# Minibinder design against a Shewanella protease

The starting design is a 78-residue minibinder that rests its second helix and fourth strand against a Shewanella protease, or possibly a single domain of it. All structures and binding effects here are computed predictions, not laboratory findings.

Target sequence: MIRVSQPLQFRPLLTHILLTSMLIFSHNTQGHSDMIEPVKCELTTTSQIGQLQFSVRNTGTNSWQFLSWNTPFDAWFSKFMTVTRGEATIEYQGALAKRGKPQSEDFIQLKPMQTLTIDLDLTQAYMLTSGKYQITISPILLETLPTNLPALSTIEKHPDKIQCNTHMLEIDYF

Starting design: GLRKFSIYFPLNGKYLKDLEEFLSKFENVELKRLGEDDFEIIVLVENERKFKEFFSEFMKKFAPPLHKAGQPIIIEIE

The two are predicted to dock like this:
């Protein structure tokens, strides 16, 4: 039996909530039937090879929650994306966590105007060579939270999931 | 109190010294060799977030040889 003599002391890679001062709630003067998409997600390429940044932002007035399991915030305890190169699917090789029933701590809250961001190092879960890859995040199921905000917003959609656009990732080891 | 996580993983036994060296930096971990190419790391941490921090460092080091051997399985144990 081998023991390690140092305490584990790391901060999460990116659990800090970034508050952006965004003034905009568009008043739609034409559309009593037009509604705002309150929850948006984005993948962006970073300067590090094989790394993406995932962000989700609530631009609306309702609070949401989602189970962290099988989402980017669970990396790499579970598969939450499809990675392809041309017609070939790249196998997920990250960990598989065996879990029981979700507890309250397994849910993430997304409050009004909040952005949650995490960096994803795909090389920890996928064997990637130089080339162009398509990355598609699995849909994330959303639940509305009871809040002290108005019970009904007639200008905001109430989506039941987050879907991100497919992202193109180019890897060049030179 | 502390929470206990197990990481079960296949890895070529030639990496045993690399595993021991990596883990020697931590006081809250224990390595078990379950077979020639089969290992378990037990981690004691305050919460799941601290475990994920450890696991991220582990994968940064060992993902390439693990990709050839097989997927890690993570279980929380009492």
């Amino acid at each position: 039996m081998i023991r390690v003599s140092q305490p584990l002391q790391f901060r999460p890679l990116l659990t800090h909530i970034l508050l952006t001062s965004m003034l905009i709630f568009s008043h739609n003067t034409q559309g009593h039937s037009d509604m705002i998409e309150p929850v948006k997600c984005e993948l962006t390429t970073t300067s590090q090879i094989g790394q993406l940044q995932f962000s989700v932002r609530n631009t609306g007035t309702n609070s949401w929650q989602f189970l962290s399991w099988n989402t980017p915030f669970d990396a790499w305890f579970s598969k939450f994306m499809t990675v392809t190169r041309g017609e070939a699917t790249i196998e997920y090789q990250g960990a598989l966590a065996k879990r029981g029933k979700p507890q309250s701590e397994d849910f993430i809250q997304l409050k009004p105007m909040q952005t949650l961001t995490i960096d994803l190092d795909l090389t920890q879960a996928y064997m990637l060579t130089s080339g162009k890859y398509q990355i598609t995040i699995s849909p994330i199921l959303l639940e509305t939270l009871p809040t002290n905000l108005p019970a009904l917003s007639t200008i905001e959609k109430h989506p039941d999931k987050i879907q991100c656009n497919t992202h193109m990732l180019e890897i060049d080891y030179f | 109190g502390l929470r206990k996580f197990s990481i079960y993983f296949p890895l070529n036994g030639k990496y045993l010294k690399d595993l021991e060296e990596f883990l020697s930096k931590f006081e809250n971990v224990e390595l078990k060799r379950l077979g020639e190419d089969d290992f378990e790391i037990i981690v004691l941490v305050e919460n799941e977030r601290k475990f994920k921090e450890f696991f991220s460092e582990f994968m940064k080091k060992f993902a390439p040889p693990l990709h050839k051997a097989g997927q890690p399985i993570i279980i929380e144990i009492e």

On helix 2, binder Phe51 and Phe55 lie against target Phe77, while binder Glu48 and Lys52 form salt bridges with target Arg99 and Asp74, respectively. Further along, binder Met59 meets target Gln124, and binder His67 meets target Gln93, Tyr126 and Met127. Binder Pro72 and Ile74 pair backbone to backbone with the target strand running from Leu96 to Lys98. This design is the current lead at the outset, and all mutations are in the binder.

Design 1. E53V with E57L leaves the predicted interaction essentially unchanged. Both glutamates are on helix 2, but neither they nor their hydrophobic replacements make lasting contact with the target. The mutations are not kept.

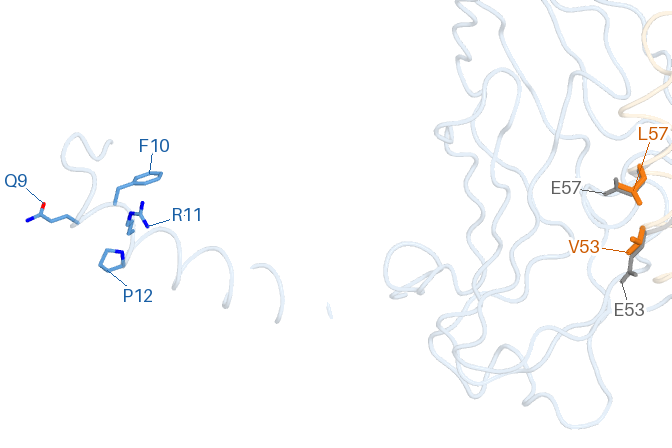
E53V and E57L near target Gln9 to Pro12, with old side chains gray, new ones orange and target residues blue, as in every close-up. Throughout, dashed lines are the polar contacts of just the one model drawn; the discussion ignores those that don't recur across predictions.

Design 2. N28S performs about as well as the current lead in silico. The pose shifts, but this loop position has no steady target contact as either asparagine or serine. Asn28 stays.

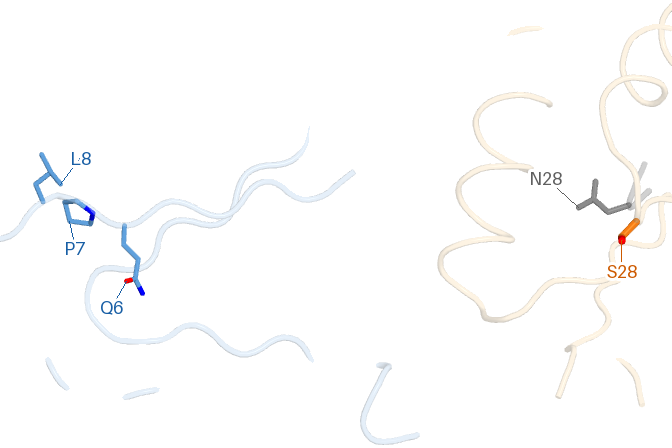
N28S with target Gln6, Pro7 and Leu8.

Design 3. For E57R, the predicted effect is neutral. Reversing the charge on this helix 2 residue finds it no stable partner on the target, although the pose moves. The current lead stands.

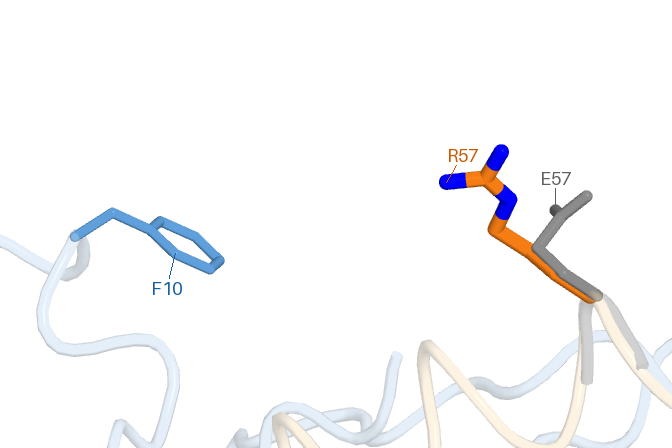
E57R with target Phe10.

Design 4. S24F is expected to make little difference to affinity. The pose shifts, yet the new ring on helix 1 engages the target no more steadily than serine does. It is dropped.

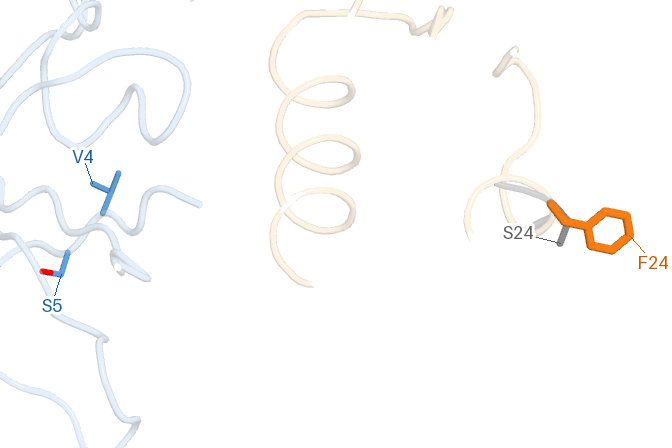
S24F with target Val4 and Ser5.

Design 5. With Q71A, the modelled interaction gets weaker. In the loop before strand 4, binder Gln71 hydrogen-bonds to the backbone of target Tyr92 and Gly94 and lies against Gln93 and Leu96. Alanine only grazes Gln93 and Gly94, and the pose shifts. Losing the glutamine's reach and polar tip probably loosens this end of the interface, so Gln71 stays.

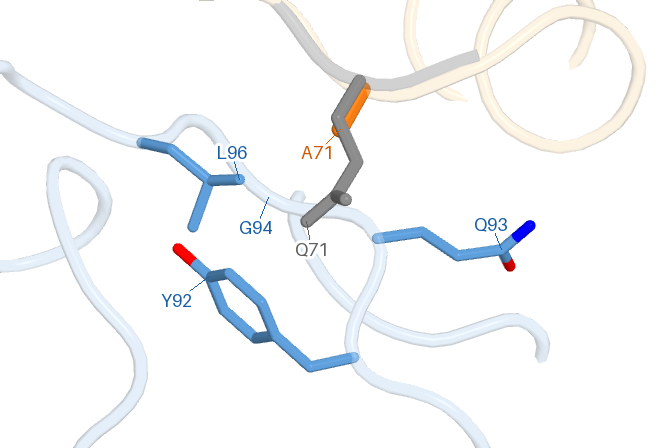
Q71A with target Tyr92, Gln93, Gly94 and Leu96.

Design 6. E53K with I74Y outperforms the current lead in silico. Binder Lys53 only brushes target Met1. Binder Ile74 lay against target Phe77, Ala95 and Ala97 and made backbone hydrogen bonds with Leu96 and Lys98, whereas Tyr74 simply rests on Leu96. In the shifted pose, binder Ile73 takes up target Ala95 and the backbone bond to Leu96, and binder Ile75 reaches target Phe77. Binder Gln71 loses target Tyr92 and Gln93, and binder His67 loses target Met127.

Strand 4 appears to slide by one residue, perhaps into a better fit, though neither mutation is tested alone. Both are carried forward.

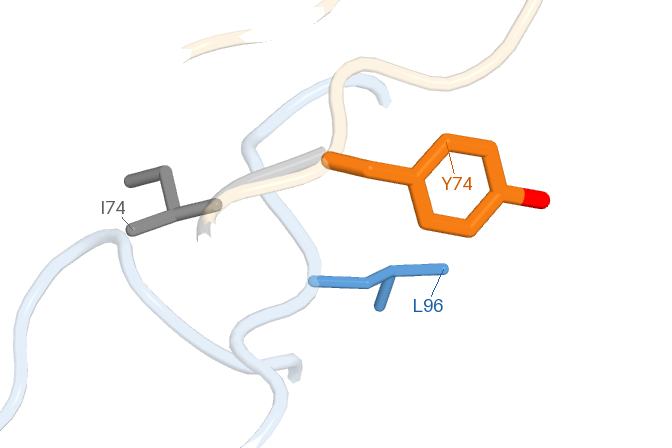
I74Y with target Leu96, the old binder laid onto the new pose.

Design 7. The predicted effect of K52V with Y74V is strongly negative. Binder Lys52 forms a salt bridge with target Asp74 and a hydrogen bond to the Phe73 backbone. Valine can make neither, and keeps only the contact with target Phe77. On strand 4, binder Val74 scarcely reaches target Leu96. Either loss could contribute, and both mutations are discarded.

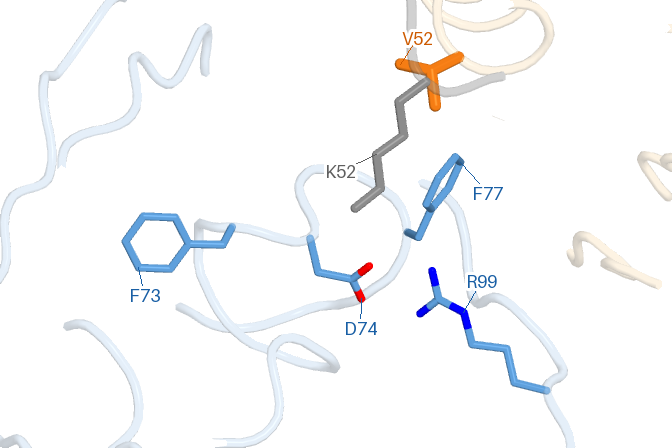
K52V with target Phe73, Asp74, Phe77 and Arg99.

Design 8. K52L with M59T is expected to reduce affinity sharply. Binder Leu52 rests on target Ala75, giving up the lysine's polar bonds and its contact with Phe77. The short binder Thr59 hardly reaches target Gln124. Binder Phe55 also leaves target Phe77, which binder Ile77 now touches. The pair seems to unseat helix 2, and neither mutation is kept.

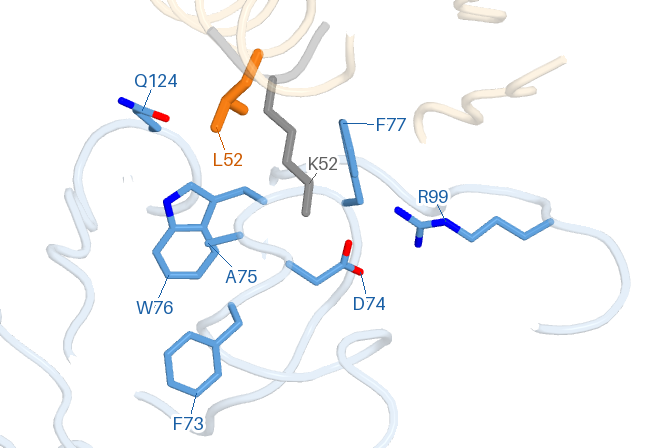
K52L with target Phe73 to Phe77, Arg99 and Gln124.

Design 9. P10K with P72K makes the modelled interaction stronger. Position 10, on strand 1, has no steady target contact before or after. In the loop, binder Pro72 only skims target Leu96, while Lys72 settles against it. Lysine's long aliphatic stem may help, as may freeing the backbone from proline, but the mutations cannot be credited separately. This becomes the current lead.

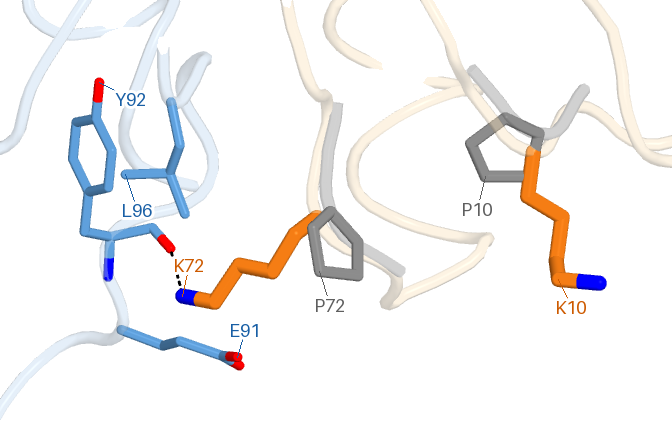
P72K and P10K with target Glu91, Tyr92 and Leu96.

Design 10. M59T with H67L underperforms in silico. Binder Thr59 trades methionine's packing on target Gln124 for a hydrogen bond. Binder Leu67 keeps target Gln93 and Ala125 and gains Met127, but loses histidine's contact with Tyr126 and its hydrogen bond to the Gln124 backbone. A long side chain at 59, a flat ring at 67, or both may be missed. The current lead is retained.

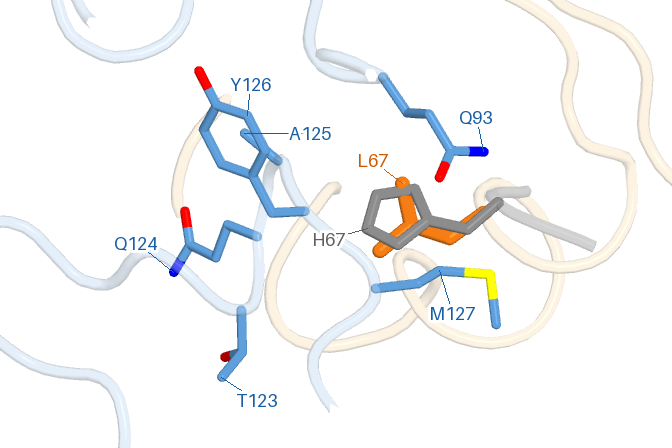
H67L with target Gln93 and Thr123 to Met127.

Design 11. With H67G and I75Y, the modelled interaction gets much weaker. Glycine, a poor helix former, loses all steady contact at position 67. Binder Tyr75 gains a hydrogen bond to target Arg99 but loses Ile75's contact with target Ala95 and its backbone bond to Leu96. Binder Glu48 and Met59 also lose their packing on target Phe77 and Gln124, respectively. An emptied site and a crowded strand are both plausible causes, and neither mutation is kept.

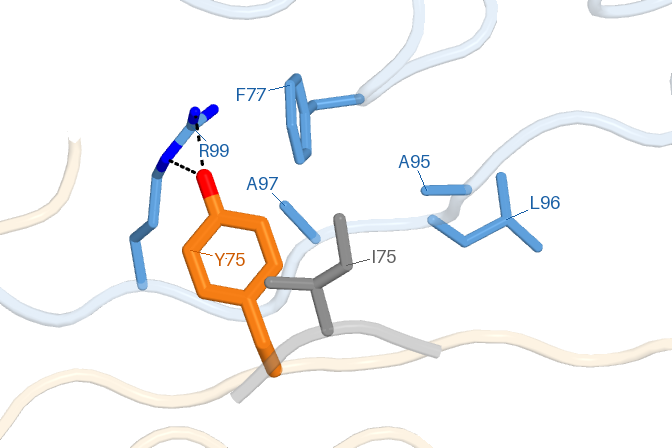
I75Y with target Phe77, Ala95 to Ala97 and Arg99.

Design 12. K52Y with K72I has a negative predicted effect. Binder Tyr52 lies against target Ala75 and Phe77 and hydrogen-bonds to the Ala75 backbone, but cannot form the salt bridge with Asp74. Binder Glu48 comes away from target Phe77. Since binder Ile72 still rests on target Leu96, position 52 is the likelier cause, though it is not isolated. Both lysines stay.

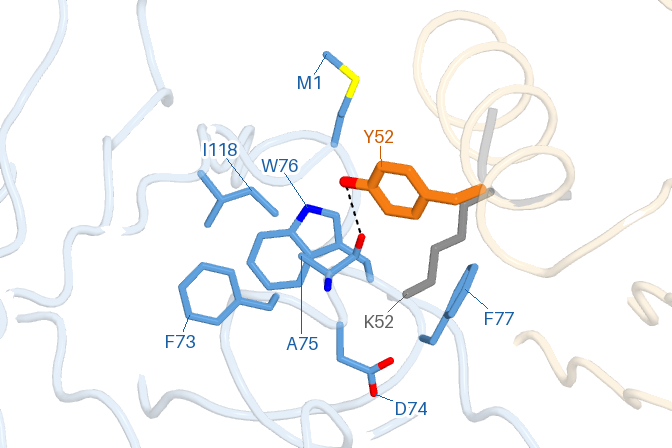
K52Y with target Met1, Phe73 to Phe77 and Ile118.

Design 13. K68H with I77M roughly ties with the current lead in silico. On helix 2, binder His68 sits against target Met127, which lysine only grazed. On strand 4, binder Met77 keeps target Arg99 and adds Phe77, but loses the backbone bond to Lys98. Gains and losses may cancel, and the mutations are not adopted.

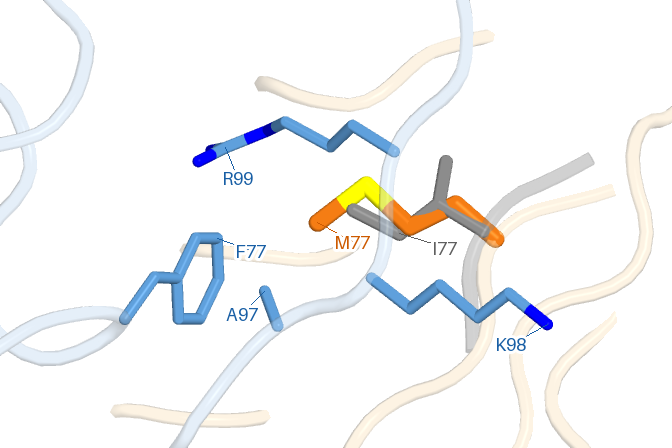
I77M with target Phe77 and Ala97 to Arg99.

Design 14. H67F is expected to enhance affinity. Binder Phe67 keeps the backbone hydrogen bond to target Gln93 and the contacts with Gln93, Ala125 and Tyr126, and now packs against Gln124 and Met127 too. Histidine's hydrogen bond to the Gln124 backbone goes, so broad coverage by an aromatic ring appears to matter more here. That reading also fits the leucine and glycine designs. Phe67 joins the current lead.

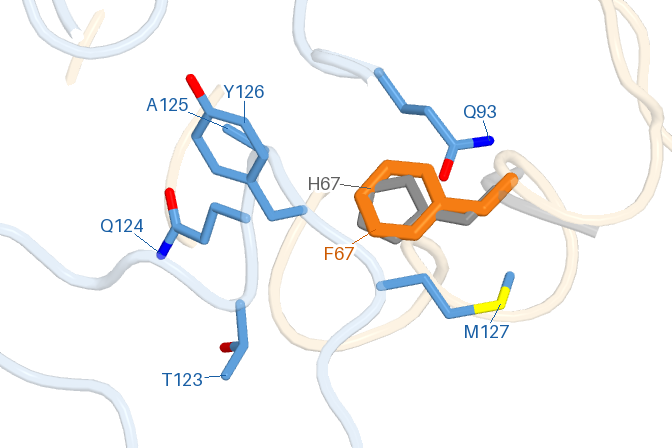
H67F with target Gln93 and Thr123 to Met127.

Design 15. I73Y with Y74I underperforms by a wide margin in silico. Binder Tyr73 keeps isoleucine's contacts with target Ala95 and Leu96, adds packing on Gln93 and Gly94, and hydrogen-bonds to the Gln93 backbone. Binder Ile74 leaves target Leu96 for Lys98, which binder Glu76 also touches. The contacts offer no clear cause for so large a drop, and the pair is discarded.

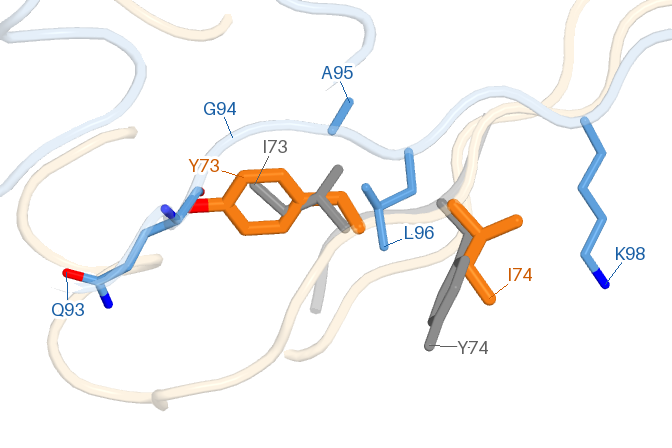
I73Y and Y74I with target Gln93 to Leu96 and Lys98.

Design 16. For I73Y alone, the predicted effect is strongly negative. Binder Tyr73 makes the same added contacts with target Gln93 and Gly94, so this mutation is enough to cause a large loss without Y74I. The contacts do not explain why, though the ring may be too bulky beside the paired strands. Ile73 stays.

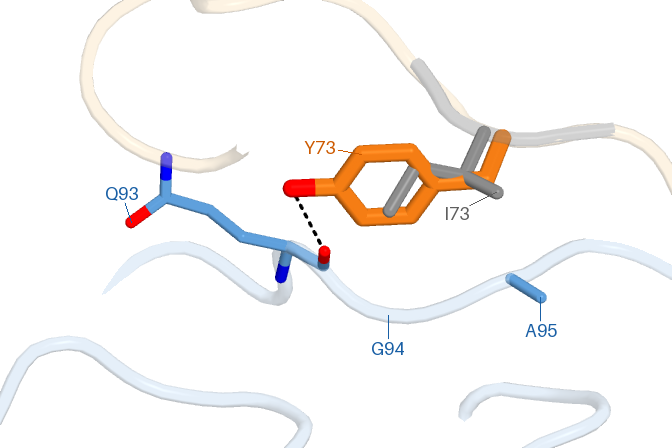
I73Y with target Gln93, Gly94 and Ala95.

Design 17. S56E with Y74R leaves the modelled interaction about as strong as before. On helix 2, Ser56's hydrogen bond to target Gln124 gives way to a backbone hydrogen bond from Glu56, and binder Arg74 only brushes target Leu96. Binder Lys52 loses its salt bridge with target Asp74 and its closeness to the like-charged Arg99, while binder Lys52 and Lys72 gain hydrogen bonds to the backbone of target Ala75 and Tyr92, respectively. These exchanges may offset one another. The current lead stands.

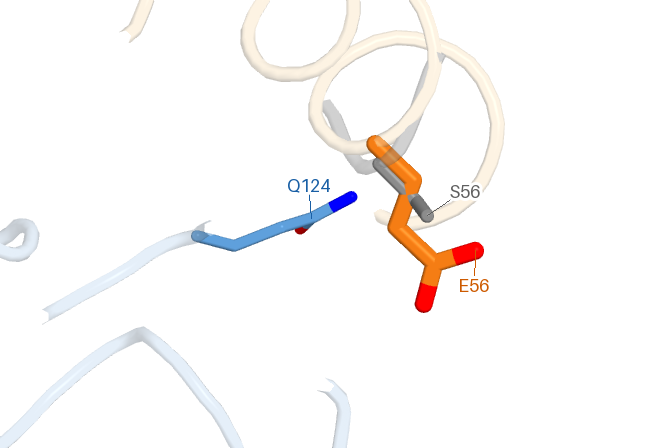
S56E with target Gln124.

The best design overall is design 14, which carries P10K, E53K, H67F, P72K and I74Y. It far outperforms the starting design in silico, and its interface is predicted with confidence.

Final design: GLRKFSIYFKLNGKYLKDLEEFLSKFENVELKRLGEDDFEIIVLVENERKFKKFFSEFMKKFAPPLFKAGQKIYIEIE

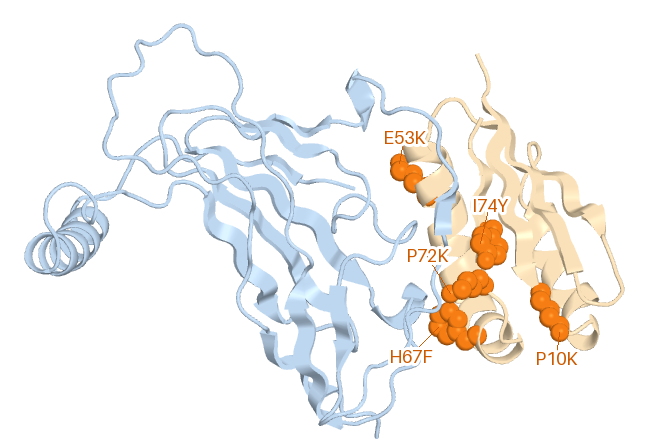
The final complex, with the target pale blue, the binder pale orange and side chains that differ from the start as orange spheres.

The predictions favor a binder that pairs a strand with target Leu96 to Lys98 and covers target Phe77 and Ala95 with hydrophobic side chains. Binder Ile73, Ile75 and Ile77 provide the pairing, with Phe51 and Phe55 adding cover from the helix. Position 67 does best with a nonpolar aromatic ring spanning target Gln93 and Gln124 to Met127. Binder Lys72 and Tyr74 rest on target Leu96, although arginine at 74 is tolerated alongside S56E.

The models also favor keeping lysine at binder position 52, beside target Asp74, and methionine at 59, against target Gln124. Both preferences rest on paired mutations, and the lysine's salt bridge can be traded for other bonds. Binder Glu48 keeps its salt bridge with target Arg99.

The clearest thing to avoid is tyrosine at binder position 73, despite its extra contacts. Alanine at 71 is disfavored in the starting pose, and the combination of glycine at 67 with tyrosine at 75 fares badly. Mutations confined to positions without steady target contact, such as 24, 28 and 57, bring no predicted gain.